A protein surface that mixes arginines and lysines with an exposed pair of strands poses two chemical problems. A partner has to meet long, flexible cations at the right distance, and it has to cover a neighboring patch of small, hydroxyl-bearing and nonpolar side chains. The site considered here belongs to a site-specific integrase from Burkholderiaceae, and the sequence may represent just one domain of it.

Target sequence: MPKPSVIEEHQIRHALKVAAVTGQNNKRDVALLLVAYGTGLTPNEIAKLLVSDYLQANGQIRIESHVRAEIAFNRKVRPLLWASAKVRGAIDVYLEHRLAFRHGIATSPAAYRRLDHQGPVFLTGEGERFAFTRRVTAAGAISYSCESLTEIFRRLHQQAGIINGNASSARRTFAVLLHRQGRSSKLIQELIGVSSLSAVKRLVESDPVRLASIVSWVI

The starting binder is a miniprotein of 68 residues: SIAGLTEEEIDDPLDINELFDLLDEKGVTDVEVPEELVPDPDNPDGESSVDDLMDFLKRYLRARRRAQ

Every statement about binding rests on a prediction, with structures and outcomes alike computed rather than measured. Each design makes one substitution in the current lead, initially the starting binder, and is judged against that lead.

## Design 1: Leu57Tyr

Leu57Tyr, in the binder's third helix, leaves predicted affinity about the same. Leucine rests against target Ala141, and tyrosine does likewise, while binder Phe20 loses contact with target Ile142 and Ser143. The ring and hydroxyl find no new partner, and leucine is retained.

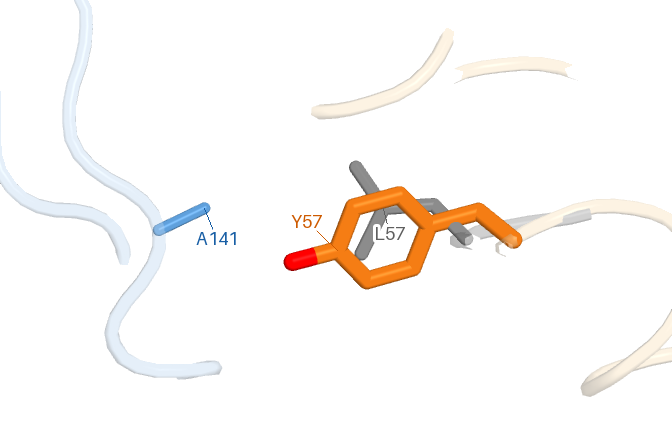
Leu57Tyr is shown with the old side chain in gray, the new one in orange and target Ala141 in blue. Dashes in these pictures mark polar contacts in a single prediction; a bond that most other predictions lack is treated as absent in the text.

## Design 2: Glu18Tyr

With Glu18Tyr, in the second helix, predicted binding is much weaker. The glutamate lies against target Ser168, hydrogen-bonds to it and forms a salt bridge with target Arg172. The variant cannot be placed reliably on the target, so its contacts are unknown, but a bulky neutral ring is probably a poor replacement for that carboxylate.

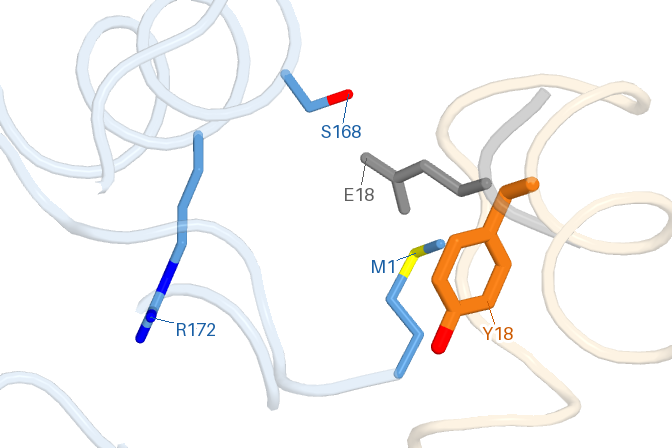
Glu18Tyr appears with target Met1, Ser168 and Arg172.

## Design 3: Glu18Asp

Glu18Asp lowers predicted affinity sharply. Aspartate preserves the negative charge but is shorter by one methylene group, and no dependable model of the complex emerges. Charge alone appears insufficient: the acid may need the full length of glutamate to engage target Ser168 and Arg172 together.

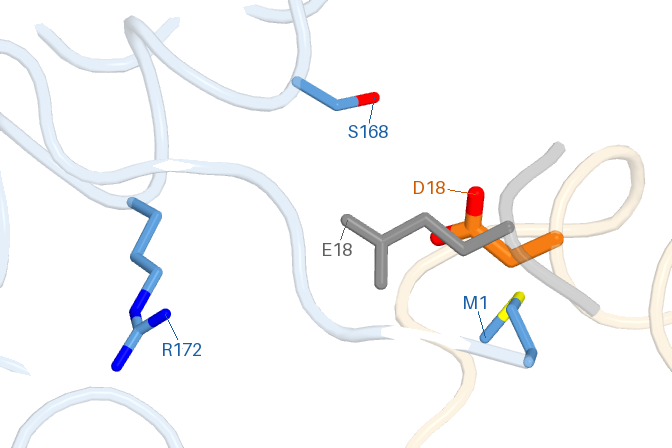
Target Met1, Ser168 and Arg172 are drawn around Glu18Asp.

## Design 4: Asp11Trp

Asp11Trp, in the first helix, weakens predicted binding. In the current lead, the aspartate hydrogen-bonds to target Ser196 and Ser198 and lies against target Arg202 in an ion pair. Where the tryptophan would sit is uncertain, though a large, uncharged indole plausibly fits poorly among these polar groups.

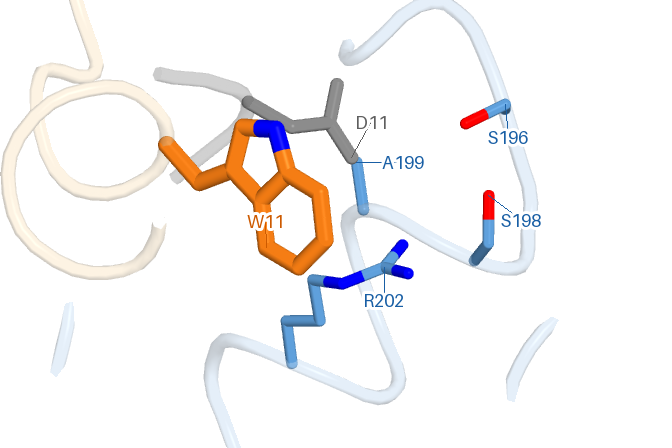
Asp11Trp is seen beside target Ser196, Ser198, Ala199 and Arg202.

## Design 5: Asp15Gly

For Asp15Gly, in the loop between the first two helices, predicted affinity is lower. Aspartate touches target Phe73 and pairs with target Arg171, and glycine has no side chain to do either. It may also loosen the loop, but the variant's binding geometry is too uncertain to separate these effects.

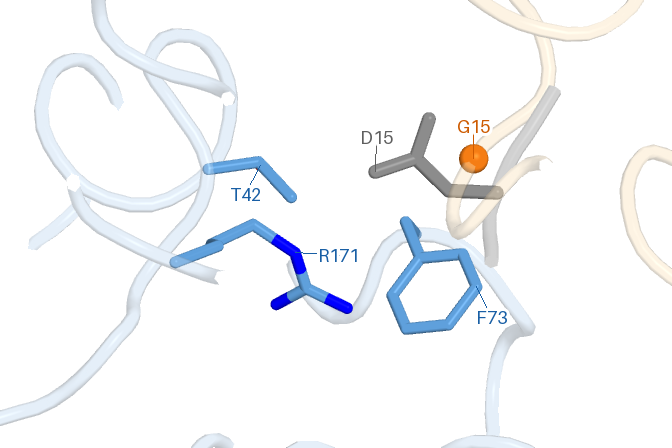
Asp15Gly is drawn with target Thr42, Phe73 and Arg171.

## Design 6: Pro44Ala

Pro44Ala, in the long loop between the second and third helices, makes little difference to predicted binding. Proline sits against target Tyr144, whereas alanine only grazes target Phe132, and binder Val50 gains contact with target Phe73. Either the proline contact contributes little or the new packing offsets its loss. The substitution is not kept.

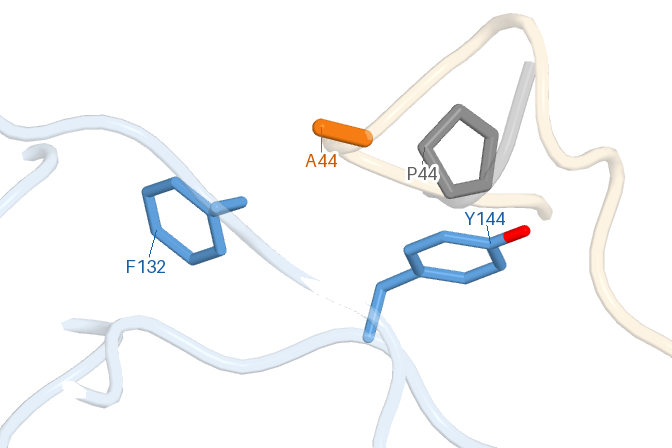
Pro44Ala is shown near target Phe132 and Tyr144, with the old binder superimposed on the new pose.

## Design 7: Asp12Ile

The first-helix substitution Asp12Ile brings a large fall in predicted affinity. Aspartate makes a salt bridge with target Lys3 and a backbone hydrogen bond to target Arg172. The variant has no trustworthy docked arrangement. Loss of the charge is one possible cause, and the β-branched isoleucine may also disturb the local backbone.

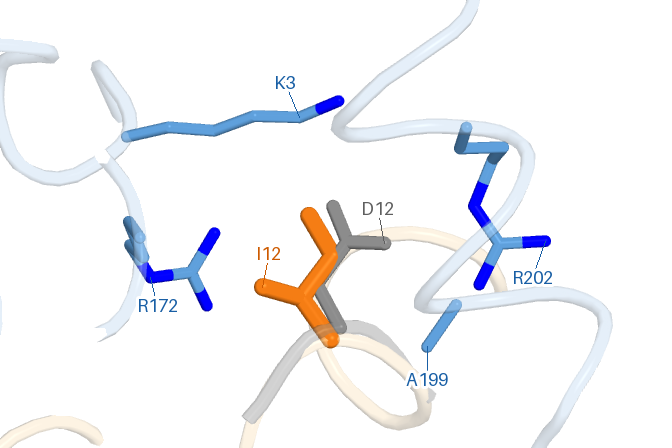
The Asp12Ile variant is laid onto the earlier design's pose, beside target Lys3, Arg172, Ala199 and Arg202.

## Design 8: Glu18Gln

Glu18Gln gives weaker predicted binding, although the loss is smaller than with tyrosine or aspartate. Glutamine has the reach of glutamate and could in principle hydrogen-bond to target Ser168, but it cannot form a salt bridge with target Arg172. Its actual placement is unresolved. Taken together, the variants suggest that both length and charge matter here.

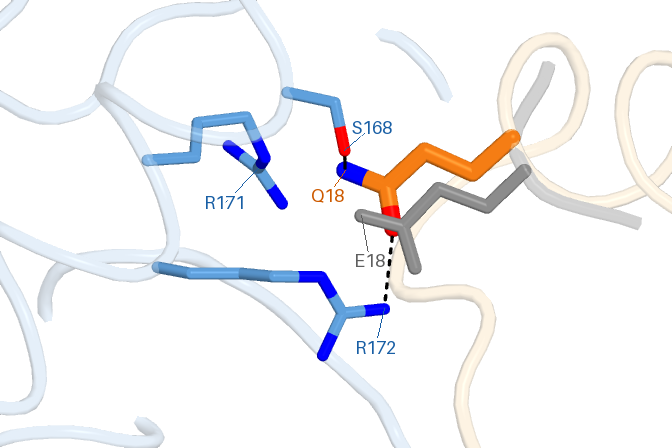
Glu18Gln appears alongside target Ser168, Arg171 and Arg172.

## Design 9: Glu47Asn

After Glu47Asn, in the long loop, predicted affinity is essentially unchanged. Glutamate only brushes target Arg75, and asparagine has no consistent partner. Elsewhere, binder Asp12 adds packing against target Lys3. An acid so loosely engaged seems dispensable in this setting, but its removal offers no gain and is not carried forward.

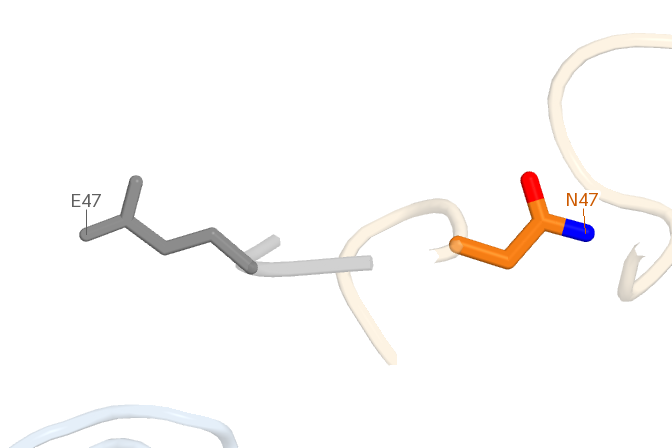
Glu47Asn is shown with the old binder laid onto the new pose and no target residue near enough to draw.

## Design 10: Asp11Tyr

Asp11Tyr has lower predicted affinity than the current lead. Tyrosine offers a hydroxyl, but on a long, neutral side chain unlikely to reproduce the aspartate's bonds to target Ser196, Ser198 and Arg202. As with tryptophan, the complex is poorly defined, so excess bulk and lost charge remain inferences.

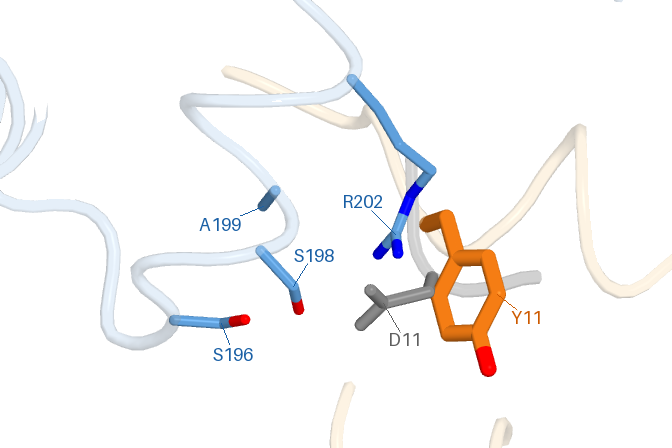
Target Ser196, Ser198, Ala199 and Arg202 frame Asp11Tyr.

## Design 11: Asp11Pro

With Asp11Pro, predicted binding becomes far weaker. Proline removes the carboxylate that meets the target's serines and Arg202, and it also lacks the backbone amide hydrogen used in helical bonding. Distortion of the first helix could explain why it costs more than either aromatic residue, though no reliable structure confirms this. The starting binder remains the current lead.

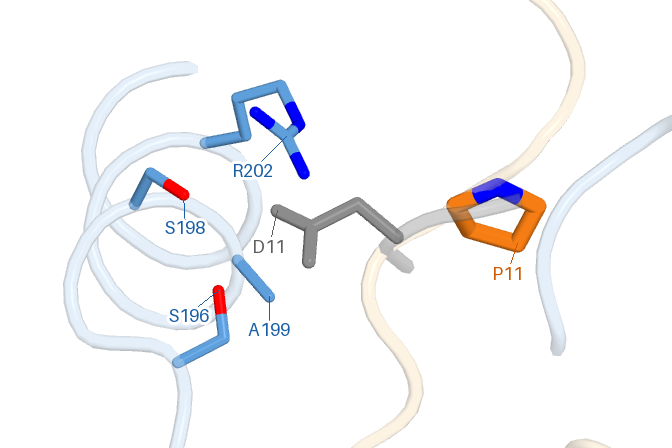
The Asp11Pro variant is superimposed on the earlier design's pose, with target Ser196, Ser198, Ala199 and Arg202.

## Design 12: Val38Thr

Val38Thr, in the long loop, raises predicted affinity. Both residues make only glancing contact with target Ile142, so the contacts do not explain the gain. Threonine keeps the branched shape while exchanging a methyl for a hydroxyl, which might suit a loop open to water. This design becomes the current lead.

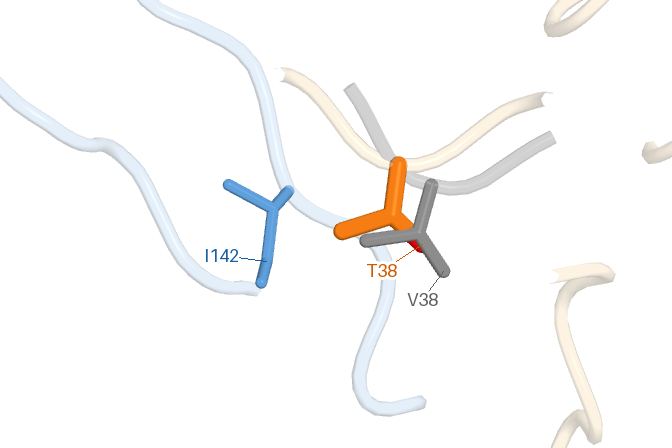
Val38Thr is drawn next to target Ile142.

## Design 13: Ile16Arg

Adding Ile16Arg, at the start of the second helix, makes predicted binding stronger. Isoleucine scarcely reaches target Ser143, whereas the longer arginine settles against it. Binder Glu47 gains a hydrogen bond to the same serine, and binder Leu14 gains a backbone hydrogen bond to target Arg171. Binder Asp11 now rests on target Ser196, giving up its hydrogen bonds to target Ser196 and Ser198 and its packing against target Arg202.

The benefit may come from the arginine's reach, from this wider rearrangement or from both. The current lead now carries Ile16Arg/Val38Thr.

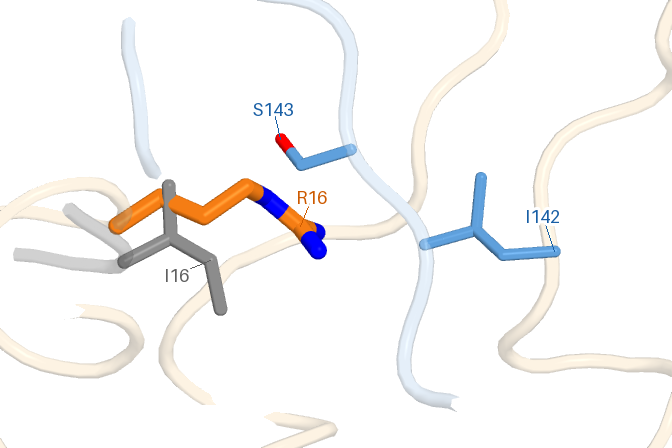
Ile16Arg is shown with target Ile142 and Ser143.

## Design 14: Glu8Asp

Glu8Asp, in the first helix, results in much lower predicted affinity. Glutamate lies against target Arg202, and a shorter acid may be unable to maintain that contact despite its identical charge. The explanation is tentative because the variant cannot be positioned with confidence. Glutamate stays.

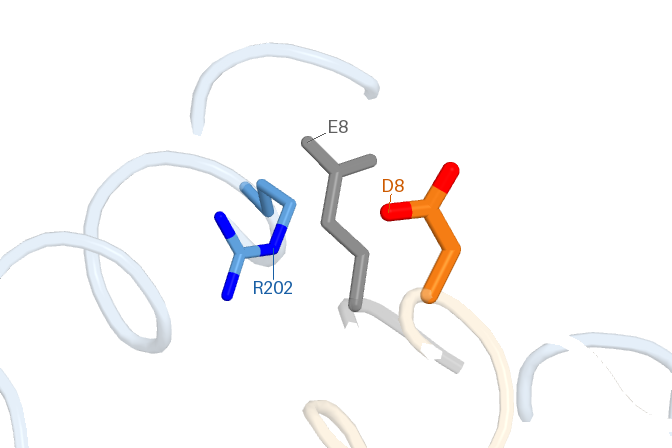
Glu8Asp is seen with target Arg202.

## Design 15: Glu18Asp

Glu18Asp, now made in the Ile16Arg/Val38Thr background, again weakens predicted binding greatly. This time the contacts can be read: aspartate keeps the hydrogen bond to target Ser168 but loses both the packing against it and the salt bridge to target Arg172, which supports the argument from reach.

Binder Asp15 also leaves target Phe73, and binder Asp45 loses its backbone hydrogen bond to target Arg75. Binder Asp11 trades packing for a hydrogen bond at target Ser196 and gains a salt bridge to target Arg202, while binder Arg16 hydrogen-bonds to target Ser143. These additions evidently do not compensate, and the current lead stands.

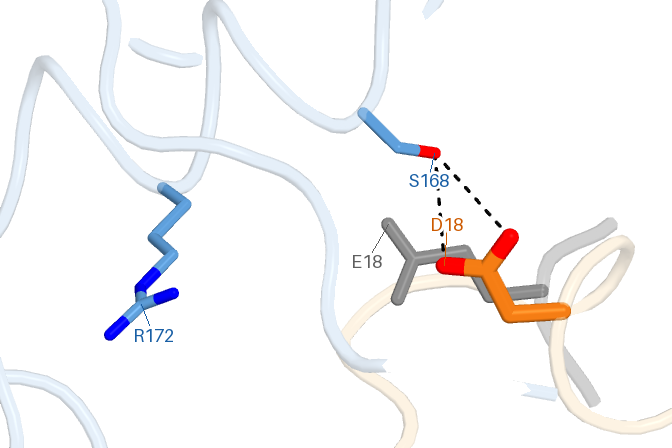
Glu18Asp is pictured with target Ser168 and Arg172.

## Design 16: Val33Ile

With Val33Ile, in the long loop, predicted affinity is higher. Both side chains rest on target Ala141, so no new partner accounts for the difference. The extra carbon may fill the space over the small alanine more completely while preserving β-branching. The substitution is kept.

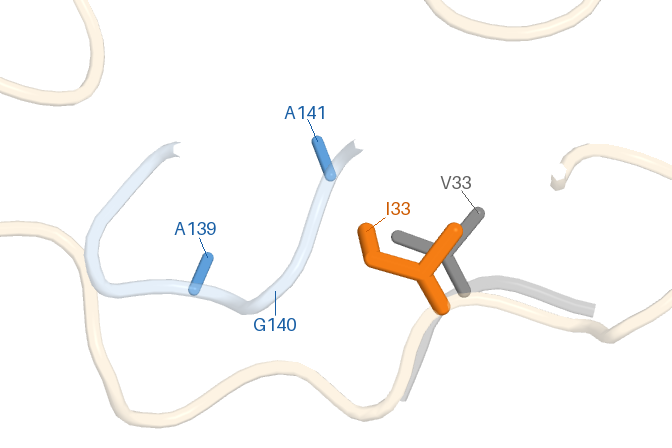
Val33Ile appears beside target Ala139, Gly140 and Ala141.

## The resulting interface

The best design overall carries Ile16Arg/Val33Ile/Val38Thr. Its predicted binding is far stronger than that of the starting binder, and its interface is modelled with confidence.

Final sequence: SIAGLTEEEIDDPLDRNELFDLLDEKGVTDVEIPEELTPDPDNPDGESSVDDLMDFLKRYLRARRRAQ

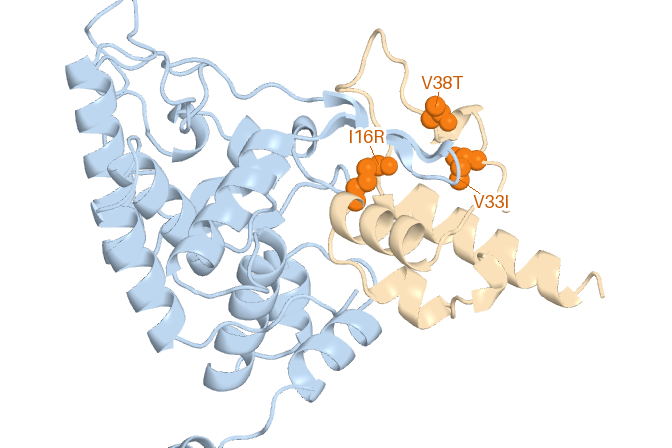
The whole final complex shows the target in pale blue and the binder in pale orange, with side chains that differ from the start as orange spheres.

At the basic part of this site, the predictions favor acids of the proper length. Binder Glu18 is the clearest case, joining target Ser168 and Arg172, and binder Glu8 pairs with target Arg202 in the final model. Aspartate is preferred at binder positions 11, 12 and 15 over the replacements tried, although their partners shift: they end up against target Ser196, Arg202, and Thr42 with Phe73, respectively. Their value may therefore extend beyond any single ion pair.

Along the target's strands, the predictions favor a longer reach, with arginine at binder position 16 against target Ser143 and isoleucine at position 33 over target Ala141. Threonine is preferred at binder position 38 for reasons the contacts leave open. Binder Phe20 also covers these strands, and binder Asp21 and Asp24 pair with target Arg135, but no substitution tests their importance. Binder positions 44, 47 and 57 each tolerate the one change tried in the starting background.

The changes to avoid, as far as predicted binding goes, are shortening binder Glu8 or Glu18, making position 18 neutral, placing an aromatic residue or proline at position 11, and exchanging the acids at positions 12 and 15 for isoleucine and glycine, respectively.